Side-chain chemistry at the interface between a minibinder and a DUF982 protein

A protein surface that mixes hydrophobic and charged side chains asks two things of a binder: to cover the nonpolar groups closely, and to leave the neighbouring charges with either water or a partner. The largely helical site considered here, on a DUF982 domain-containing protein from the Rhizobium/Agrobacterium group, poses this problem to an 82-residue minibinder. All structures and binding changes described are a model's predictions, not measurements.

Target sequence: MRNLDEPALPPHIRRDWDKMHRMKTFLEKTFGPTELAIVETALGEWIDEANVERQSPEAELAAAIVINLFREGNDTVPAMRKAISAHRGLNDLRHP

Starting binder: MSESELKLEQKSMEKLSEKELNILKNGSPKEVEELLESRAGGNKEILKSLMSIAEILKEADPDQREDAFEFLVDLMESLAKQ

Predicted structure:
């Protein structure tokens, strides 16, 4: 249930920040420290290279894709970088 | 008439209905996959990623399950806006 008594931010800005917070909480609860470091490093590098904002829908989709790539067996930073660079869904999200 | 039908369709897809939320929580693997595919818009790579989150949701301890569920819902609603 959303808290209807907290109108501190405009709705569209609050929603984007709430989504970013949920994404980070999900990652922190899903992965142990070693796995989290790999996922966050790879995702952060992609976000920086793609020129998208961290609270954007593109970053959210990228997080889900990176999680899936990790679960497919890419469990080191070099493996994840290779998988990310070859991933068509991530390449389609990049700003041209 | 077509604008009204498009707006109604878009409105129904932007937020997950109570039925859709129940499918995520309690649905069969087929029901879940069909729901995720509708939000992925035919993009098989996005569908695979959504399915991975849905699998985490099923595997999660009760504490983690709420976070996984909310992340999946946010992701699906973001896709509906594209």
């Amino acid at each position: 249930m959303r808290n209807l008594d907290e109108p501190a931010l405009p709705p569209h800005i609050r929603r984007d920040w709430d989504k970013m917070h949920r994404m980070k909480t999900f990652l922190e609860k899903t992965f142990g420290p070693t796995e989290l470091a790999i996922v966050e490093t790879a995702l952060g590098e992609w976000i920086d290279e793609a020129n998208v904002e961290r609270q954007s829908p593109e970053a959210e989709l990228a997080a889900a894709i990176v999680i899936n790539l990790f679960r497919e067996g890419n469990d080191t930073v070099p493996a994840m970088r290779k998988a990310i660079s070859a991933h068509r869904g991530l390449n389609d999200l990049r700003h041209p | 008439m077509s604008e009204s039908e498009l707006k109604l369709e878009q409105k129904s897809m932007e937020k997950l209905s109570e039925k859709e939320l129940n499918i995520l929580k309690n649905g069969s693997p087929k029901e879940v996959e069909e729901l995720l595919e509708s939000r992925a818009g035919g993009n098989k790579e996005i569908l695979k990623s959504l399915m991975s989150i849905a699998e985490i949701l099923k595997e999660a301890d009760p504490d983690q399950r709420e976070d996984a569920f909310e992340f999946l819902v946010d992701l699906m609603e973001s896709l509906a806006k594209q």

The binder lays its helices 4 and 5 across target M23, F26, L61, A64, I65 and I67, beside the target's charged K19, R22, K29, E60, R71 and E72. Every swap is made in the binder, and each variant is compared with the parent sequence, meaning the best design so far.

The first variant, F71L+L79E, alters helix 5, where F71 rests against target M23 and F26, and L79 against target L61. The pair is predicted to be severely damaging, and no reliable binding arrangement emerges. Either the lost ring or a carboxylate beside a leucine could be responsible.

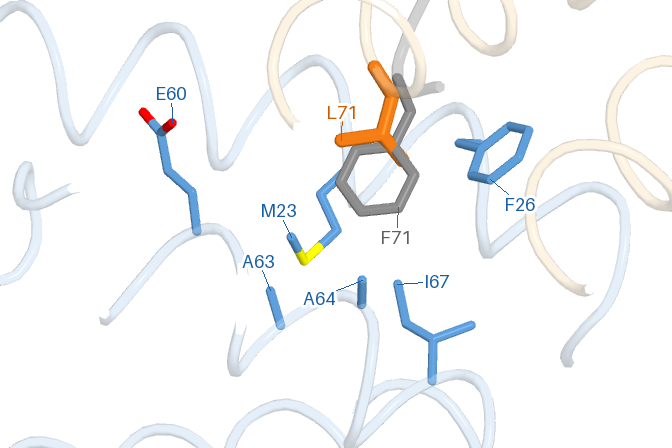
F71L near target M23, F26 and A64, with the old side chain gray, the new one orange and target residues blue. These views use one predicted model apiece and draw its polar contacts as dashes; the description keeps to bonds found in a majority of the models.

F71N+S78T replaces the same ring together with S78, which hydrogen bonds to target E60. Severe damage is again predicted, with the binder's placement uncertain. A small polar amide probably covers target M23 and F26 poorly, although the threonine may contribute.

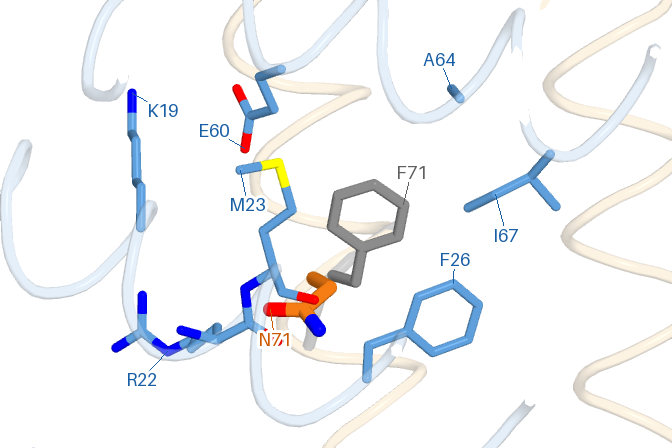
F71N laid onto the parent's pose, near target M23, F26 and E60.

In S78I+K81H, that serine changes along with K81, which lies near the like charges of target R15 and K19. These swaps are predicted to be tolerated, without gain, and the parent sequence stays. I78 contacts target P57, E60 and L61, while H81 has no steady partner. New packing may roughly repay the lost hydrogen bond.

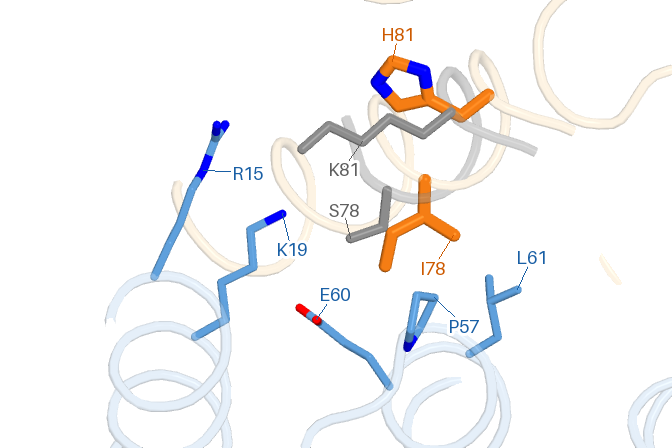
S78I+K81H with target R15, K19, P57, E60 and L61.

E59D+E77D shortens E59, which forms a salt bridge with target R71, and E77, which has no steady contact. The predicted effect is neutral, and neither swap is kept. Neither aspartate engages the target, suggesting that this bridge is dispensable, perhaps because binder E55 also pairs with that arginine.

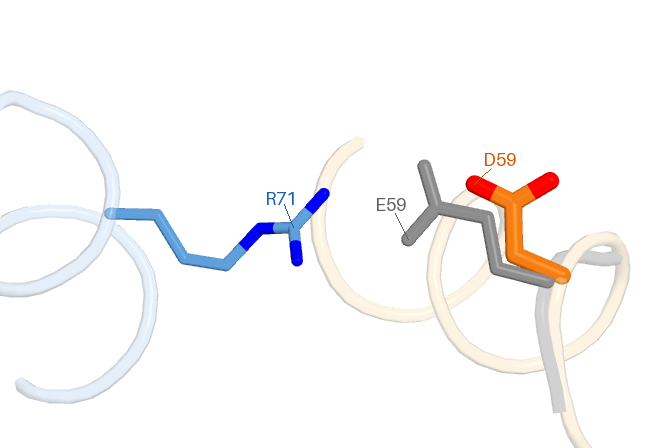
E59D beside target R71.

S52Y+L75F places rings where S52 hydrogen bonds to target N68 and L75 nestles against target E60, L61 and A64. The variant is predicted to be highly damaging and yields no dependable complex. One or both positions may lack room for an aromatic group.

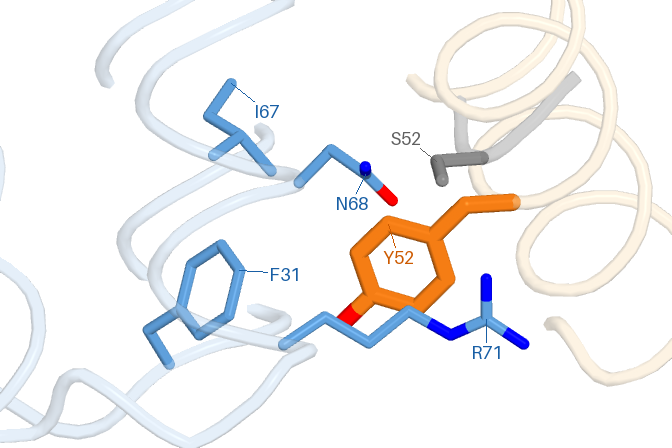
S52Y among target F31, I67, N68 and R71.

D67N+S78D moves a negative charge along helix 5, from D67, paired with target K29, to the position of the serine bonded to target E60. This is predicted to be advantageous, and the variant becomes the parent sequence. N67 touches target T25, while D78 meets target P57 and forms a salt bridge with target K19. That bridge plausibly outweighs the nearness of acidic target E60, though neither swap is tested alone.

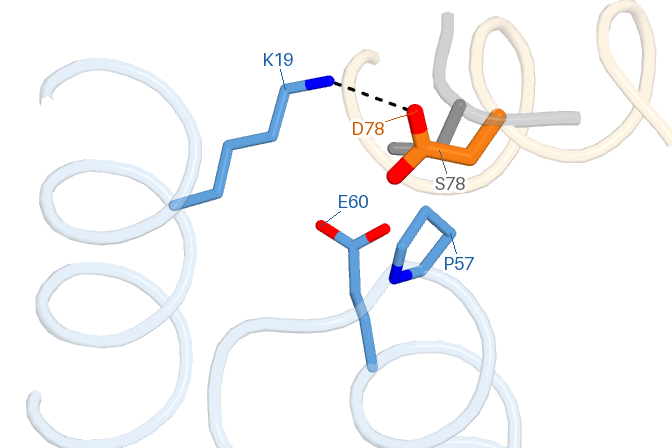
S78D with target K19, P57 and E60.

F71L+D78Q exchanges this bridging aspartate and the ring lying on target M23 and F26. The predicted result is severely damaging. L71 still reaches both residues, as well as target E60, but Q78 retains only target P57. Binder I53 also loses target I67, and binder L75 loses target A64, so looser packing may compound the missing bridge.

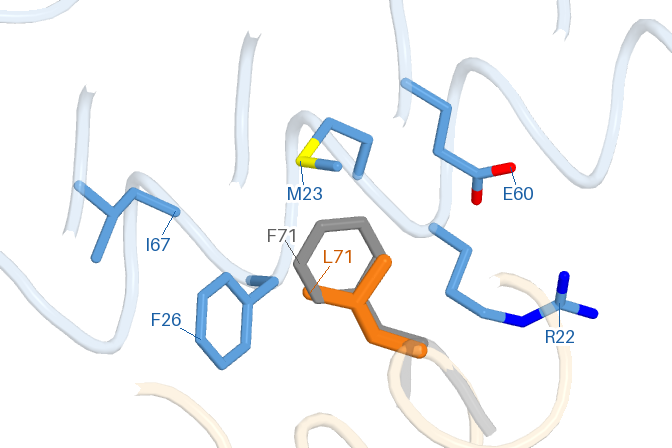
F71L among target R22, M23, F26, E60 and I67.

L75K+Q82Y changes the leucine against target E60, L61 and A64, and the terminal glutamine that grazes target P57 and E58. Together they are predicted to be very damaging, leaving no well-defined docking. Although lysine could pair with a glutamate, burying its charge here probably costs more than it returns.

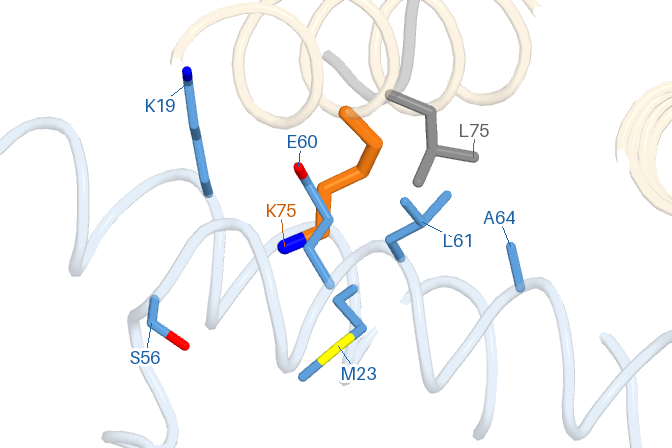
L75K laid onto the parent's pose, near target E60, L61 and A64.

In I56K+D63S, the original isoleucine lies against target F26, T30 and R71, while the aspartate only brushes target K29. The prediction is one of heavy damage, with no trustworthy arrangement of the chains. A likely cause is the replacement of hydrophobic packing with a positive charge beside an arginine.

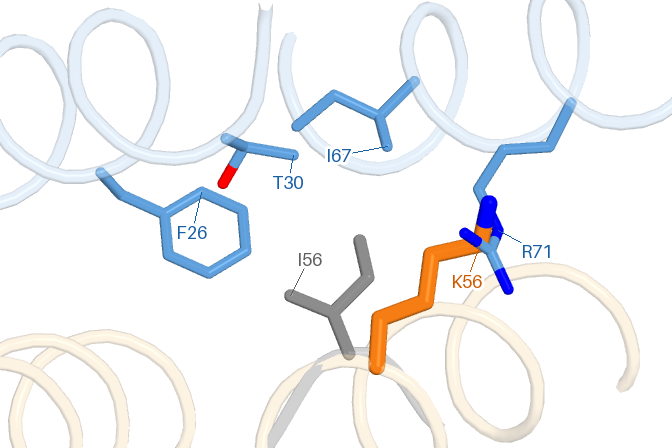
I56K laid onto the parent's pose, with target F26, T30, I67 and R71.

A68F+F71Q shifts the aromatic ring by one helical turn between positions that both touch target F26, with F71 also covering target M23. It is predicted to be severely damaging, and the binder cannot be placed reliably. Crowding at position 68, lost packing at 71, or both could explain this.

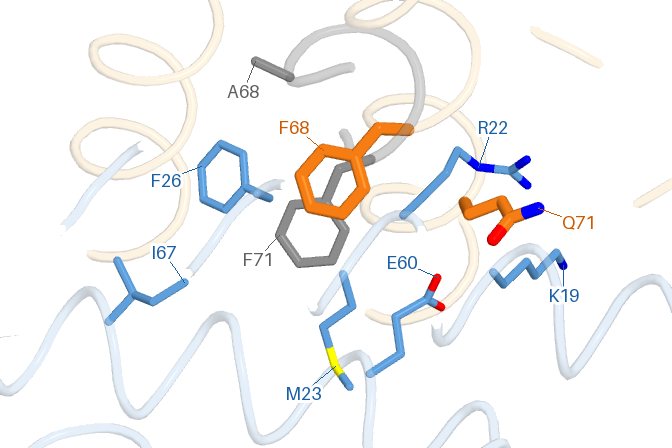
A68F+F71Q laid onto the parent's pose, near target M23, F26 and I67.

K48Y+L79E replaces the lysine paired with target E72 and the leucine touching target L61. This combination is predicted to be strongly damaging, and its contacts are unresolved. Both variants containing L79E fare badly, which casts suspicion on that charge, but each carries another plausible cause, here a lost salt bridge.

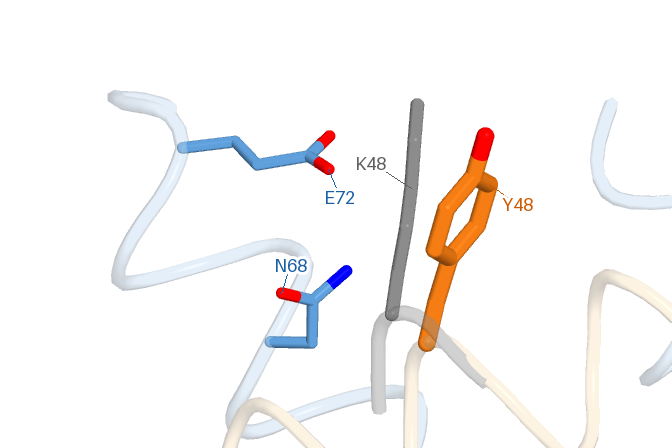
K48Y laid onto the parent's pose, beside target N68 and E72.

I53M+F71Y alters I53, seated against target F26, A64 and I67, and adds a hydroxyl to the ring on target M23 and F26. The pair is predicted to be damaging, though less so than the earlier variants at position 71. Both residues keep those partners, and Y71 adds hydrogen bonds to the backbone of target E60 and A64. These may not repay stripping water from the hydroxyl, or flexible methionine may fit less well than isoleucine.

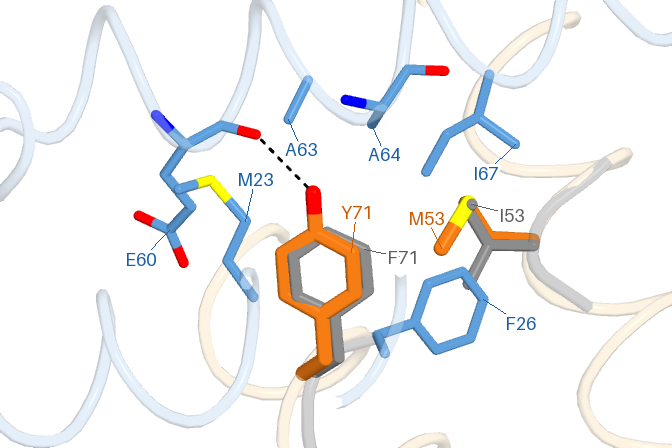
I53M+F71Y among target M23, F26, E60, A64 and I67.

M13E+S38V changes a loop residue and a helix 3 residue, neither in steady contact with the target. The swaps are predicted to be advantageous, and both enter the parent sequence. Neither new side chain has a steady partner either, so the contacts do not explain the gain.

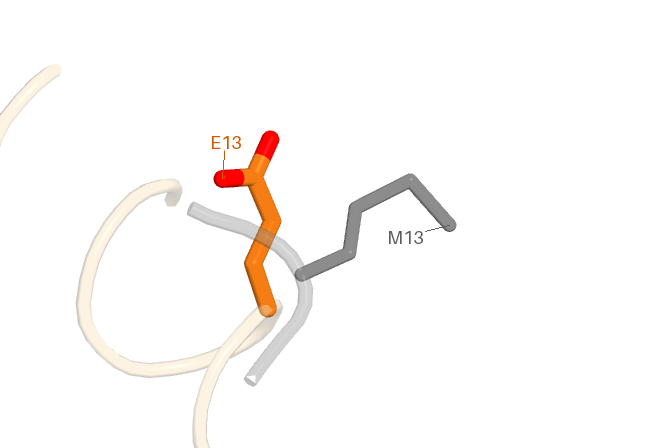
M13E, with no target residue close enough to be drawn.

E14G+D78N removes two acids, E14 being paired with target R15 in the current parent sequence and D78 with target K19. Their removal is predicted to be damaging. G14 makes no steady contact, while N78 touches target P57 and hydrogen bonds to target E60. The salt bridges together appear to be worth more than relief from repulsion by that glutamate.

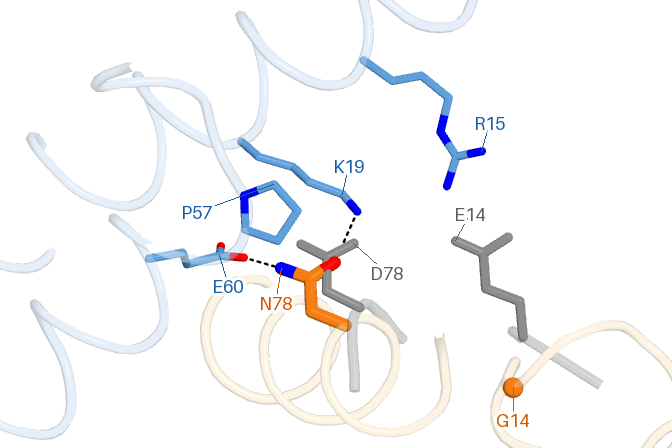
E14G+D78N with target R15, K19, P57 and E60.

L75M+K81Y replaces the leucine on target E60, L61 and A64 and the lysine near target R15. The predicted effect is damaging. M75 no longer reaches target L61, Y81 only skims target H12 and R15, and binder N67 loses its contacts with target R22 and T25. Leucine's branched shape may fill this spot better than an unbranched chain.

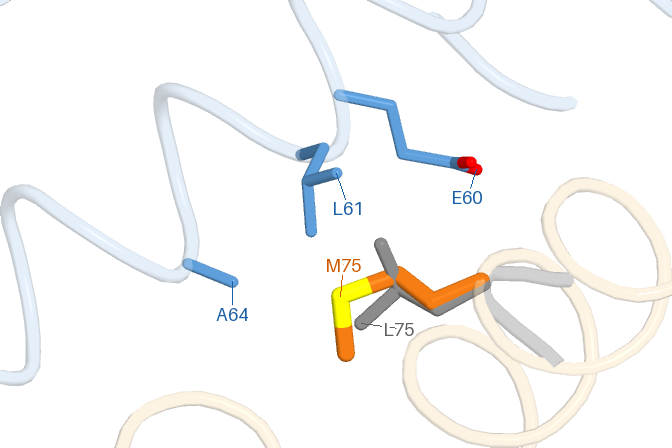
L75M beside target E60, L61 and A64.

In E45R+D74N, the original E45 hydrogen bonds to target H87 and the backbone of target G89, while D74 lies against target K19 and pairs with target R22. The variant is predicted to be severely damaging, with no settled binding mode. Disruption of either set of polar contacts could account for this.

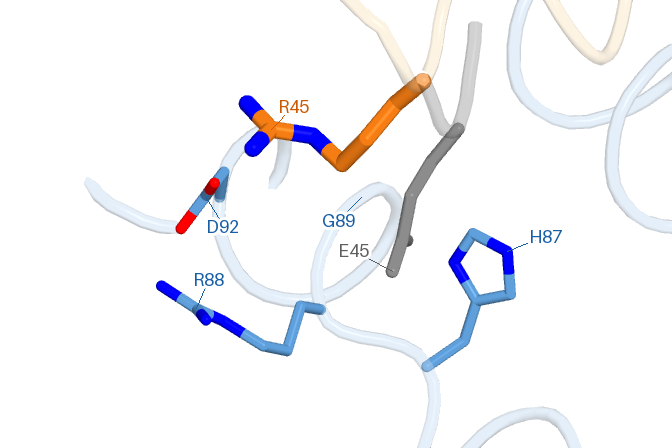
E45R laid onto the parent's pose, near target H87, R88, G89 and D92.

L57K+E70L changes L57, which has no steady target contact, and E70, which now leans on target R22 without the salt bridge it made at the start. This variant is predicted to be advantageous and becomes the parent sequence. K57 stays out of contact, and L70 still touches the arginine, perhaps suiting its aliphatic stem. Elsewhere, binder E77 gains a bridge to target K19, and binder D78 and Q82 reach target L61, while binder I46 and N67 lose contacts. A small resettling of helix 5 may therefore contribute.

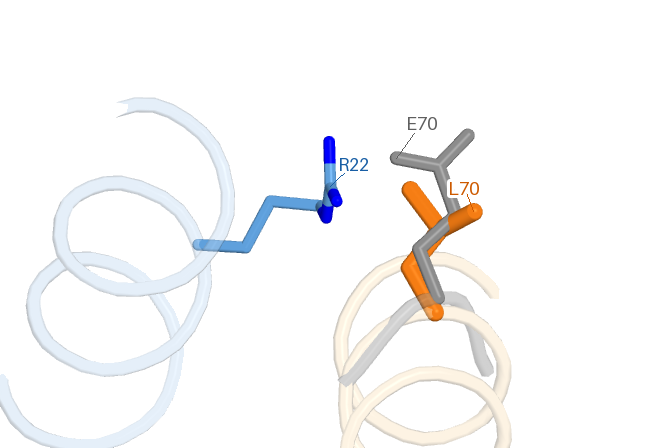
E70L beside target R22.

D74N+L79M alters the aspartate that pairs with target R22, close to target E60, and the leucine on target L61. Conservative as they are, the swaps are predicted to be highly damaging, and no credible complex results. Both variants containing D74N suffer greatly, suggesting that its charge matters, although it is never changed alone.

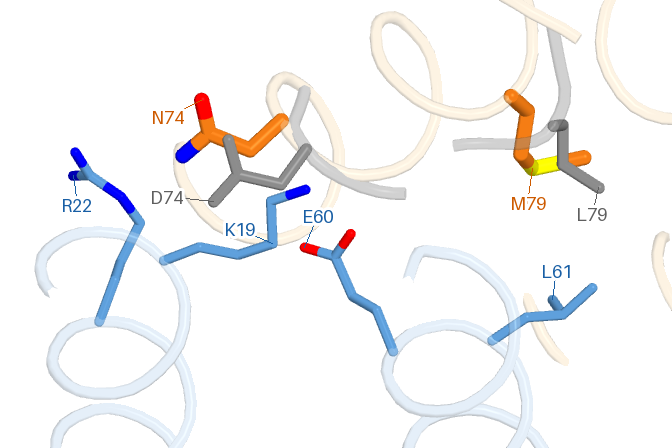
D74N+L79M with target K19, R22, E60 and L61.

S4K+K81Q changes a helix 1 serine without steady target contact and the lysine now near target K19. The swaps are predicted to be tolerated but bring no gain and are not retained. Q81 lightly touches target K19 and P57. As with K81H, removing this like charge seems to matter little.

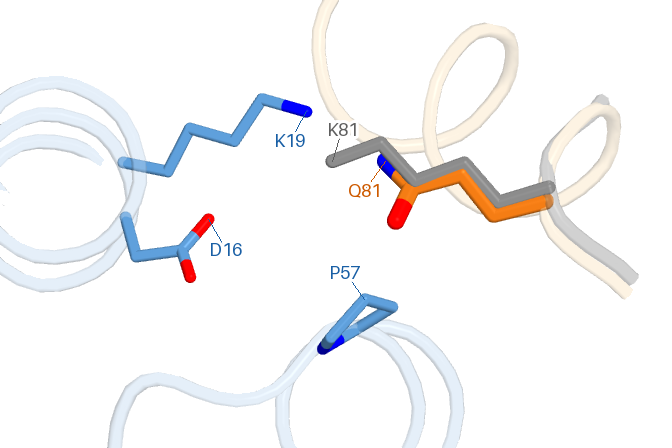
K81Q near target D16, K19 and P57.

The best design overall thus carries M13E+S38V+L57K+D67N+E70L+S78D, and its predicted binding is far better than that of the starting binder, with a confidently modelled interface.

Final binder: MSESELKLEQKSEEKLSEKELNILKNGSPKEVEELLEVRAGGNKEILKSLMSIAEIKKEADPDQRENAFLFLVDLMEDLAKQ

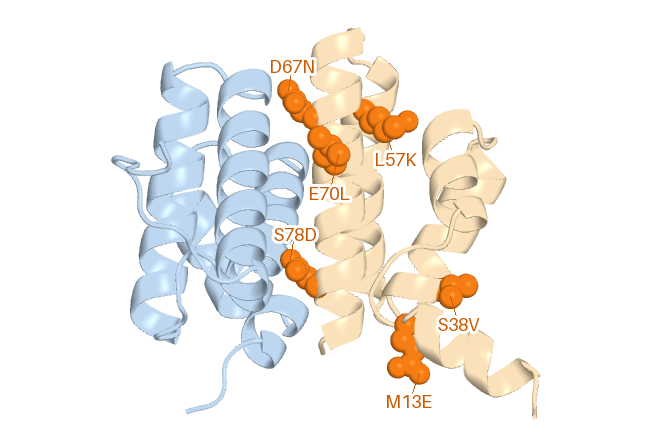
The final complex, with the target pale blue, the binder pale orange and side chains that differ from the start as orange spheres.

The predictions favor a binder with a closely fitted hydrophobic centre: I53, I56, A68 and F71 around target F26, with F71 also covering target M23, and L75 and L79 against target L61. Every variant that replaces F71, L75 or L79 fares worse, even with similar side chains, though always alongside a second swap. Around this centre, the favored design has acids at binder positions 74, 77 and 78 facing target K19 and R22, and accommodates leucine at 70. On helix 4 it retains E45 by target H87, K48 by target E72, a small S52 by target N68 and E55 by target R71. Binder positions 59 and 81 appear more permissive. What the predictions disfavor is added charge, polarity or bulk in the hydrophobic centre, and replacement of the aspartates at 74 and 78 with neutral amides.